# Reading a nanobody interface on a PAC domain-containing protein

The surface this nanobody covers is mostly helical, with nonpolar side chains lying among charged ones and with loops and strands at its edges. It belongs to a PAC domain-containing protein from Poseidonibacter parvus.

Target sequence: MAWYENRIHVDDLEKRTRLYEKLLLGKIDEYNLEIRVLNSSDEYKWVKSFSKAVKESEGQSVKKIIHTLVDISNEKEKTFEVEALKNKLKELDTKK

Starting nanobody: EVQLVESGGGLVQAGGSLRLSCVASGITVRFSELAWYRQPPGNERDWVATINGRGAVYADSVKGRFTVSRDNAKNTLYLQMNSLEPEDTATYYCWDFFNEIWGQGTLVTVSS

Predicted structure:
Amino acid sequence: MAWYENRIHVDDLEKRTRLYEKLLLGKIDEYNLEIRVLNSSDEYKWVKSFSKAVKESEGQSVKKIIHTLVDISNEKEKTFEVEALKNKLKELDTKK
Amino acid sequence: EVQLVESGGGLVQAGGSLRLSCVASGITVRFSELAWYRQPPGNERDWVATINGRGAVYADSVKGRFTVSRDNAKNTLYLQMNSLEPEDTATYYCWDFFNEIWGQGTLVTVSS
């Protein structure tokens, strides 16, 4: 497991924890979540976490959890820039 | 080798208090994500609380009554249980997120 788990933004910790406990206990089979994690430079980066339970063939018993982590900071920045440009365009469109 | 050993369970009357310990070896509690789970007799295991370097999160059923804490010098996780109810009767387990390891459990019985 990546060490980033101790560096999750406090506002994202509860949301991830409640999904994780359900996954571990077999109540859900998978989840994905966008969270903020401090990198080695102490800067928060957006990460998308895909987590899936591997179960015993007969049961609710979780054998292993697989985590796939993707840095999505560029996608977040592009989305923010697009929204900012849309707002500016709307302002210019209403000017007389 | 990672090992988690729970202790402090016992019989307590409703309204009482009890503190559980989870002594860890092979990991450093200060840098770990650790959790308490419990399994009532004849029922499925349920989540109780989780703690890491950013804070603690509690199940709704125990919020305000239970407090999770750490003693980094003793490499130990604690669960302080106050205002105990018969519904809190369970075997309590410590869980290590990174190594995916359970402790052996400690039994808490709350009598009415």
């Amino acid at each position: 497991m990546a060490w980033y788990e101790n560096r999750i933004h406090v506002d994202d910790l509860e949301k991830r924890t409640r999904l994780y406990e359900k996954l571990l206990l077999g109540k859900i089979d998978e989840y994905n979540l966008e969270i903020r994690v401090l990198n080695s430079s102490d800067e928060y980066k957006w990460v998308k976490s895909f987590s899936k339970a591997v179960k015993e063939s007969e049961g609710q018993s979780v054998k292993k959890i697989i985590h796939t982590l993707v840095d999505i900071s560029n996608e977040k920045e592009k989305t923010f820039e697009v929204e900012a440009l849309k707002n500016k365009l709307k302002e210019l469109d209403t000017k007389k | 080798e990672v090992q988690l050993v729970e202790s402090g369970g016992g019989l307590v009357q409703a309204g009482g208090s009890l503190r559980l310990s989870c002594v860890a070896s092979g990991i450093t509690v200060r840098f770990s994500e650790l959790a308490w789970y419990r399994q009532p007799p004849g029922n499925e295991r349920d989540w109780v609380a989780t703690i890491n370097g950013r804070g603690a999160v509690y199940a709704d059923s125990v919020k305000g009554r239970f407090t999770v804490s750490r003693d980094n010098a003793k490499n130990t996780l604690y669960l302080q249980m106050n205002s105990l109810e018969p519904e809190d009767t369970a075997t309590y387990y410590c869980w290590d997120f990174f190594n995916e390891i359970w402790g052996q459990g400690t039994l808490v019985t709350v009598s009415s």

All structures and outcomes here are computed, so each change in binding is a prediction rather than a measurement. Residues are numbered sequentially along each chain, without an antibody numbering scheme. Every substitution is in the binder, and each variant is compared with the parent sequence, meaning the best design up to that point.

## 1. S32D and W95Y

What happens with S32D in CDR1 and W95Y in CDR3?

Predicted affinity decreases. Asp32, like the serine, only grazes target Asn6. Tyr95 keeps the tryptophan's hydrogen bond to target Tyr20 and packs against Tyr20 and Leu24, but binder Phe97 loses contact with target Glu5. The smaller ring or the new charge could be responsible.

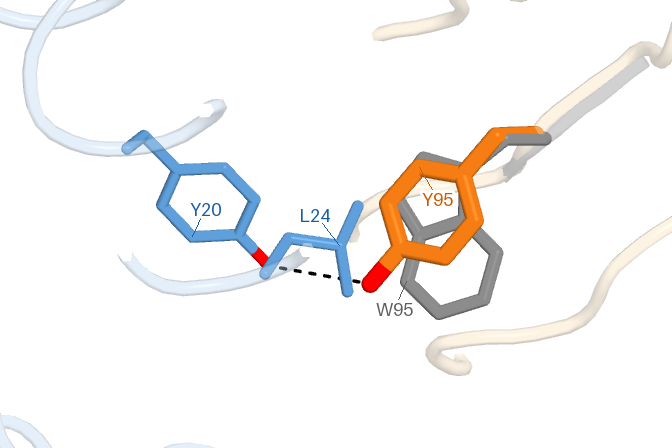
W95Y beside target Tyr20 and Leu24, with the old side chain gray, the new one orange and target residues blue. Throughout, dashed lines are the polar contacts of just the one model drawn; the description keeps to bonds found in a majority of the models.

## 2. F31K and F98I

How does the binder fare with F31K in CDR1 and F98I in CDR3?

The modelled interaction gets weaker. Position 31 loses its backbone hydrogen bond to target Asn6. Phe98 lies against target Met1, Glu5 and Asn6, whereas Ile98 packs only on Ala2. The framework gains a salt bridge to target Lys27 but loses packing on Leu24 and Leu25, suggesting that the binder shifts.

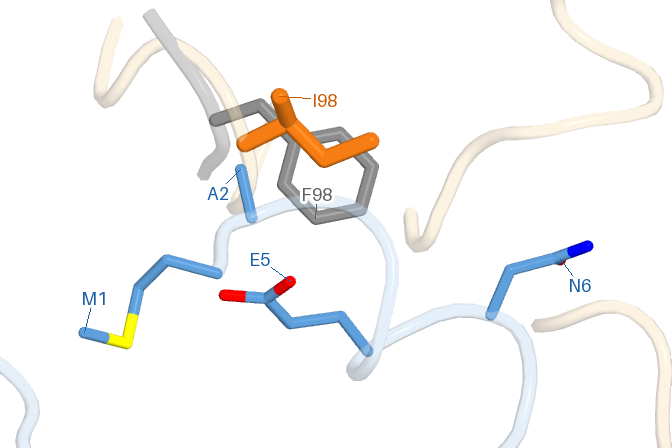
F98I with target Met1, Ala2, Glu5 and Asn6.

## 3. E33Q and W95R

What follows from E33Q in CDR1 together with W95R in CDR3?

The predicted loss is large, and the binder cannot be placed reliably. In the parent, Glu33 forms a salt bridge with target Arg16, while Trp95 bonds to Tyr20 and rests on Leu24. Glutamine lacks the charge for that bridge, and arginine probably suits a leucine neighbor poorly.

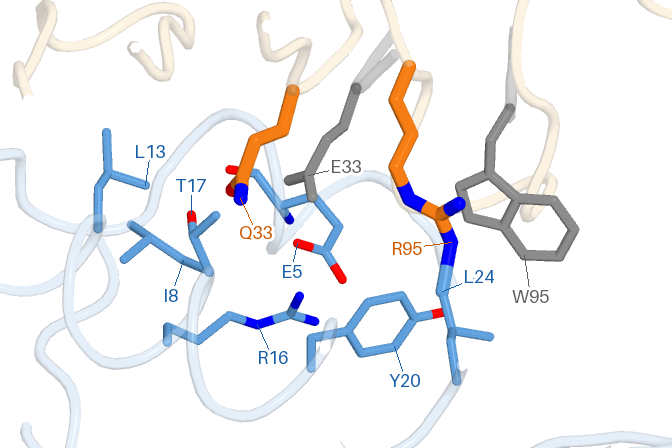
E33Q and W95R among target residues including Arg16, Tyr20 and Leu24.

## 4. Y58M and F98P

Which way do Y58M in CDR2 and F98P in CDR3 move the prediction?

They bring a predicted loss. Met58 keeps the hydrogen bond to target Arg18, which uses the binder's backbone. Pro98 trades the phenylalanine's contacts for target Ala2, and binder Trp95 loses its bond to Tyr20. Proline's rigid backbone may reshape CDR3.

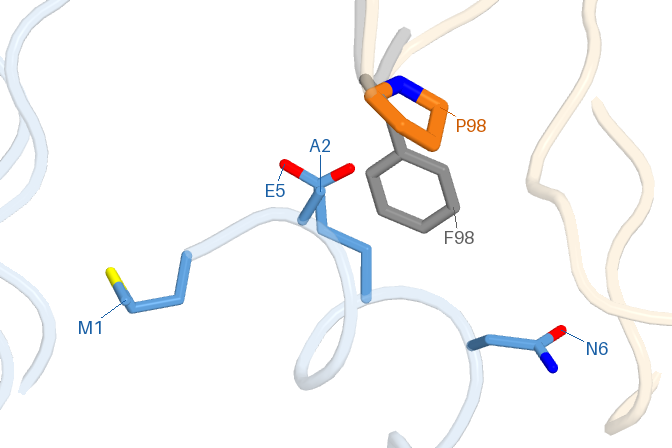
F98P near target Met1, Ala2, Glu5 and Asn6.

## 5. R54S and G55L

What do the neighboring CDR2 substitutions R54S and G55L do?

Predicted affinity decreases sharply, with no dependable pose. The parent's Arg54 brushes a patch that includes target Asn6, Arg7 and Tyr44, and Gly55 sits just against Leu13. Serine gives up reach while leucine may crowd the loop, and their effects cannot be separated.

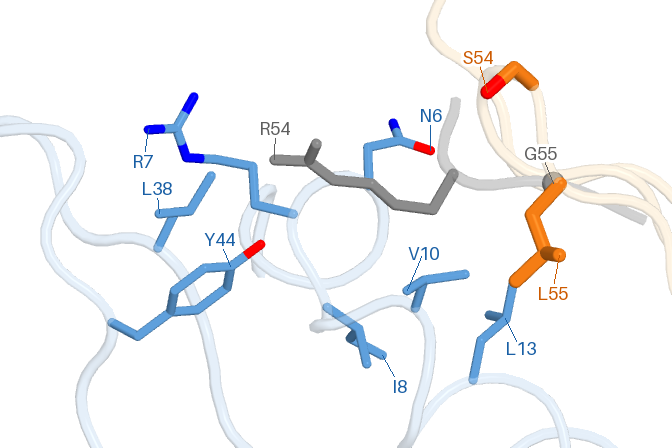
R54S and G55L overlaid on the parent's pose, near target Asn6, Arg7, Leu13 and Tyr44.

## 6. E100D

How does E100D in CDR3 affect the design?

The modelled interaction gets much weaker, and the binder's position becomes uncertain. Glu100 only skims target Lys64 and Ile65, so its contacts do not explain a loss this large. Aspartate keeps the charge but is one carbon shorter, which suggests that reach matters.

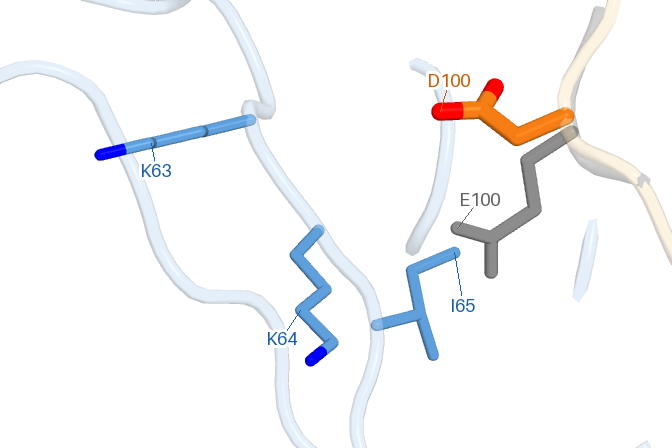
E100D overlaid on the parent's pose, beside target Lys63, Lys64 and Ile65.

## 7. G55A

What comes of G55A in CDR2?

The result is a predicted gain. Glycine lightly touches target Leu13, and alanine grazes Val10 too. Elsewhere, binder Val57 loses target Thr17 and binder Phe97 loses target Glu5, so the contacts alone are a thin explanation. A methyl group may suit this nonpolar spot or steady the loop. This variant becomes the parent sequence.

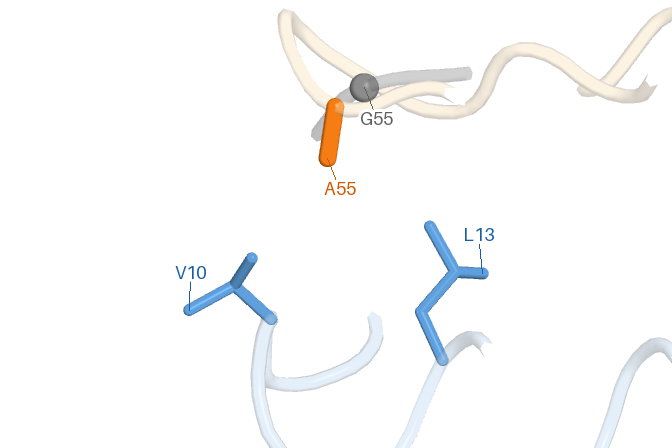
G55A next to target Val10 and Leu13.

## 8. N52Q and F97G

With Ala55 in place, what is the effect of N52Q in CDR2 and F97G in CDR3?

A large predicted loss follows, leaving no trustworthy pose. In the parent, Asn52 packs against target Leu13, and Phe97 against Arg16 and Tyr20. The longer glutamine may fit poorly, while glycine removes all side-chain packing and may loosen CDR3.

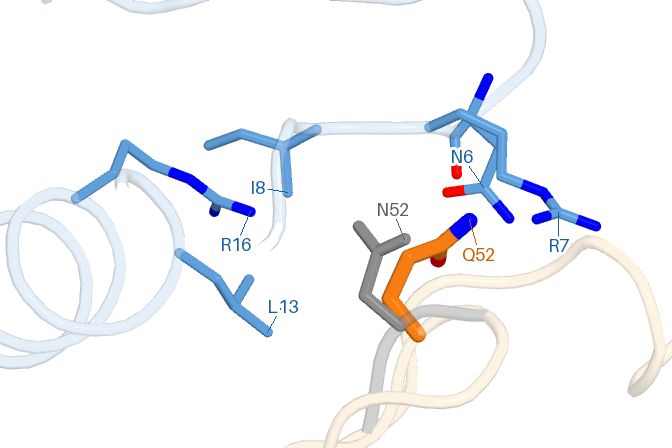
N52Q overlaid on the parent's pose, near target Asn6, Leu13 and Arg16.

## 9. F97T

What does F97T in CDR3 do by itself?

Predicted affinity is essentially unchanged. Threonine gives up the ring's contact with target Arg16 but still packs against Tyr20, so an aromatic side chain seems dispensable here. The parent sequence keeps Phe97.

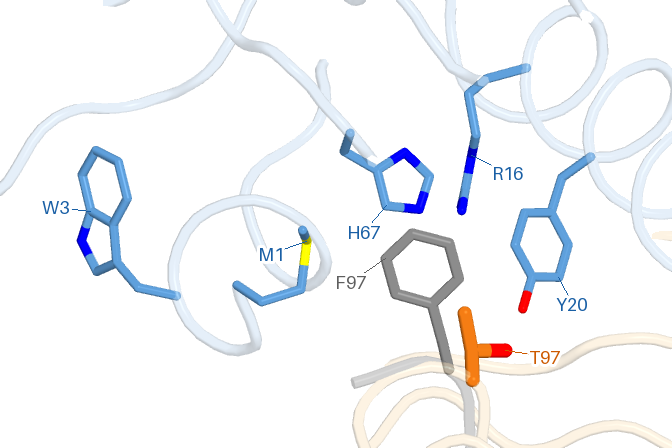
F97T with target residues including Arg16, Tyr20 and His67.

## 10. E100L

How does the design respond to E100L in CDR3?

Predicted affinity decreases steeply, and no reliable pose emerges. In the current parent, Glu100 hydrogen-bonds to the backbone of target Ile65. Leucine's side chain cannot make that bond, a plausible reason for the loss.

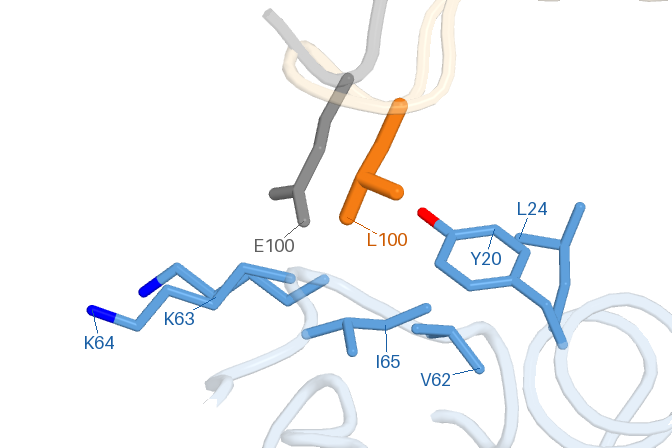
E100L near target Lys63, Lys64 and Ile65.

## 11. N52L and A56P

Where do N52L and A56P, both in CDR2, leave the binder?

The modelled interaction gets far weaker, with no well-defined placement. Leu52 replaces a small polar side chain lying against target Leu13. Ala56 has no consistent target contact, but proline there could distort the loop. Either substitution might be the cause.

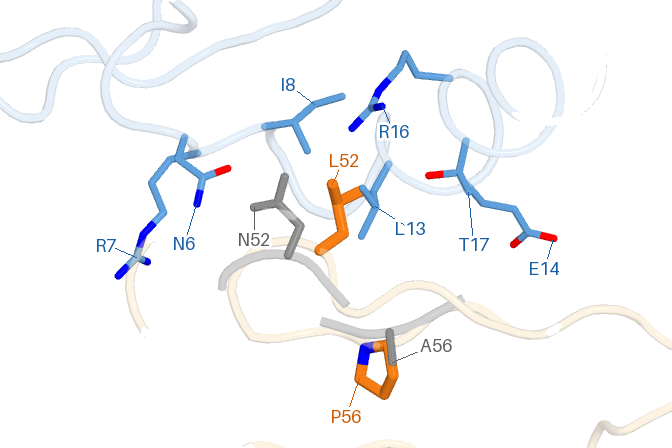
N52L and A56P overlaid on the parent's pose, near target Asn6, Leu13 and Thr17.

## 12. S32V and F97Y

What results from S32V in CDR1 with F97Y in CDR3?

This pair gives a predicted loss. Val32 still only brushes target Asn6. Tyr97 keeps target Tyr20 but loses Arg16, and binder Asp46 loses its salt bridge to target Lys27. Thr97 also drops the Arg16 contact, at no apparent cost, so that change is an unlikely explanation on its own.

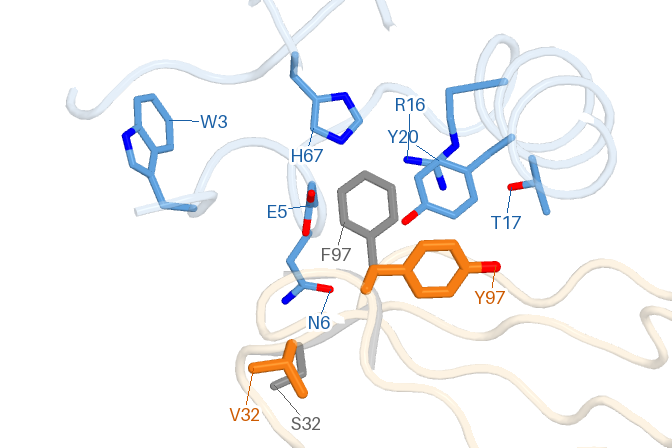
F97Y and S32V with target residues including Asn6, Arg16 and Tyr20.

## 13. A55Y and Y58D

How do A55Y and Y58D in CDR2 compare with the parent?

The predicted loss is large, and the pose is unresolved. Tyrosine may be too bulky where Ala55 just meets target Val10 and Leu13, consistent with the earlier Leu55 variant. Both come with a second substitution, however. Here Asp58 adds a charge where the binder's backbone bonds to target Arg18.

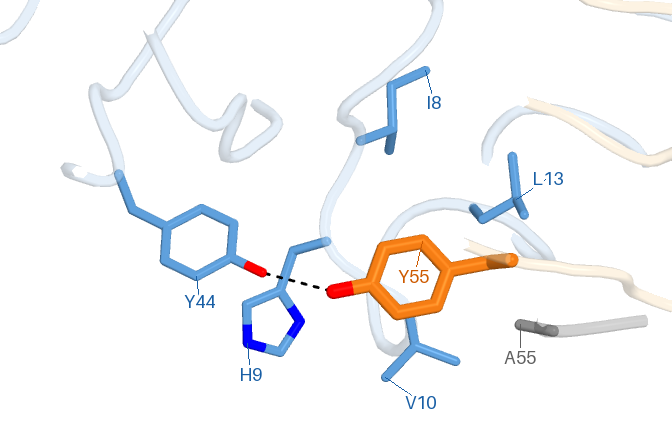
A55Y beside target Val10, Leu13 and Tyr44.

## 14. N52L and W95I

What happens when N52L in CDR2 accompanies W95I in CDR3?

Predicted affinity decreases greatly, and the binder finds no convincing position. Leucine again replaces the asparagine beside target Leu13. Isoleucine lacks both the ring NH that lets Trp95 bond to target Tyr20 and the broad face it lays against Tyr20 and Leu24. Both changes may contribute.

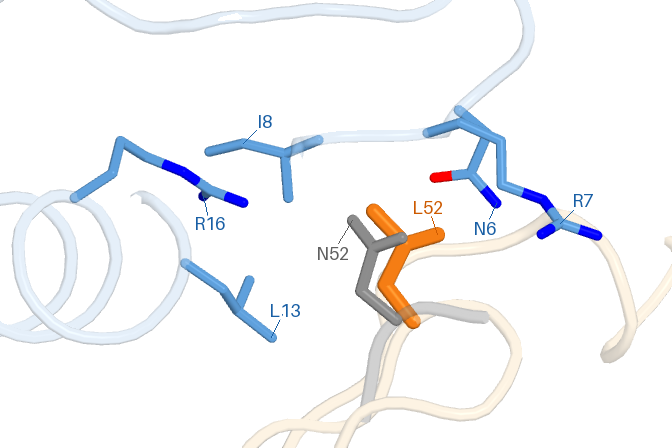
N52L overlaid on the parent's pose, near target Asn6, Leu13 and Arg16.

## 15. E100D

What does E100D do in the parent carrying Ala55?

Once more the modelled interaction gets much weaker, without a dependable pose. Glu100 bonds to the backbone of target Ile65 in this parent, and aspartate may be too short to do so. Keeping the negative charge is not enough.

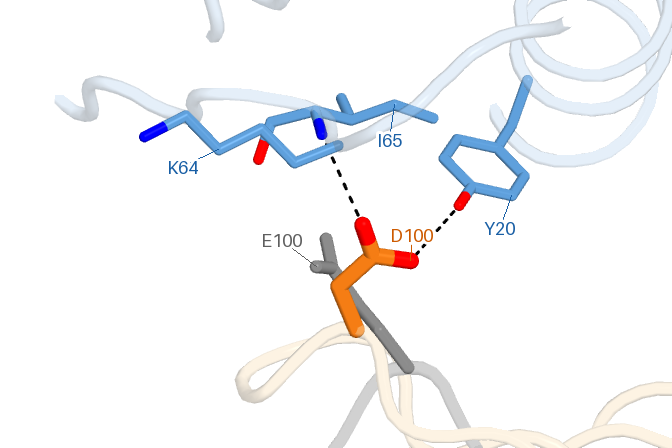
E100D with target Tyr20, Lys64 and Ile65.

## 16. F98H and E100Q

What do F98H and E100Q do together in CDR3?

Predicted affinity increases. In the parent, Phe98 packs against target Met1 and Trp3. His98 keeps the Trp3 packing and adds hydrogen bonds to Trp3 and Glu5. Gln100, as long as glutamate but neutral, retains the bond to target Ile65's backbone and now packs against that residue too.

In CDR2, Asn52 bonds to the backbone of target Glu5, and Arg54 packs on Asn6 and bonds to Tyr44. The salt bridge to target Lys27 and some CDR3 packing on Arg16 and Tyr20 are lost. The added polar contacts plausibly outweigh this, though neither substitution can be credited alone. Both pass into the parent sequence.

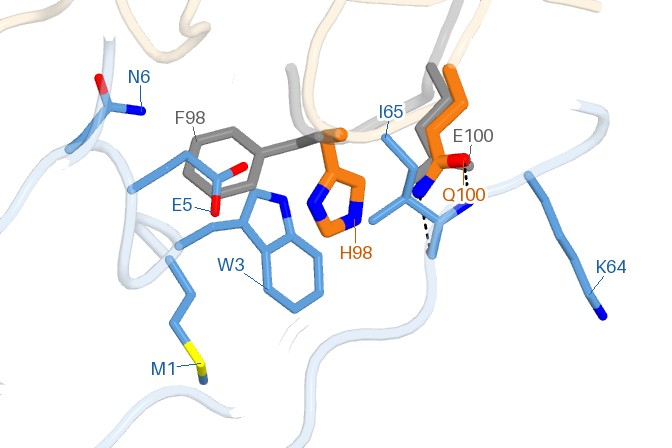
F98H and E100Q with target residues including Trp3, Glu5 and Ile65.

## 17. R30S and F97T

How does this parent respond to R30S in CDR1 and F97T in CDR3?

The modelled interaction stays about as strong. Arg30 has no lasting target contact, and Ser30 merely grazes Asn6. Thr97 keeps the phenylalanine's packing on target Glu5 and Tyr20 while giving up Tyr4 and His67, again suggesting that the ring is optional. Neither substitution is carried forward.

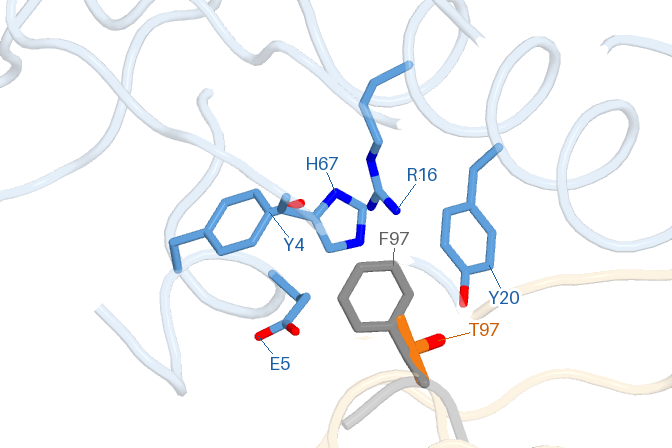
F97T among target Tyr4, Glu5, Arg16, Tyr20 and His67.

## What this target wants from a binder

The best design overall carries G55A, F98H and E100Q. It shows a large predicted gain over the start, and its interface is modelled with confidence.

Final nanobody: EVQLVESGGGLVQAGGSLRLSCVASGITVRFSELAWYRQPPGNERDWVATINGRAAVYADSVKGRFTVSRDNAKNTLYLQMNSLEPEDTATYYCWDFHNQIWGQGTLVTVSS

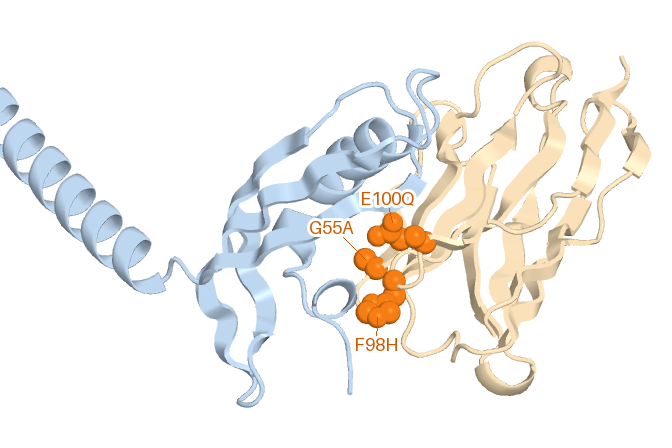
The final complex, with the target pale blue, the binder pale orange and the side chains that differ from the start as orange spheres.

The predictions favor a long, polar side chain at binder position 100, able to reach the backbone of target Ile65. They favor glutamine there together with histidine at 98, a ring that can both pack and hydrogen-bond near target Trp3 and Glu5. At 55 they favor a small alanine beside target Val10 and Leu13. Position 97 accepts phenylalanine or threonine against target Tyr20.

They also favor keeping binder Trp95 at target Tyr20 and Leu24, Glu33 opposite Arg16, and Asn52 and Arg54 near Glu5 and Asn6, although these positions are only ever changed in pairs of substitutions. The framework is never varied but supplies much of the modelled interface: binder Tyr37, Arg45, Trp47 and Trp102 cover the helical face from target Thr17 to Leu25, and Asp60 pairs with Arg18.

The clearest things to avoid are aspartate and leucine at 100. With less certainty, the predictions also disfavor bulk at 55, proline at 56 or 98, and isoleucine at 98.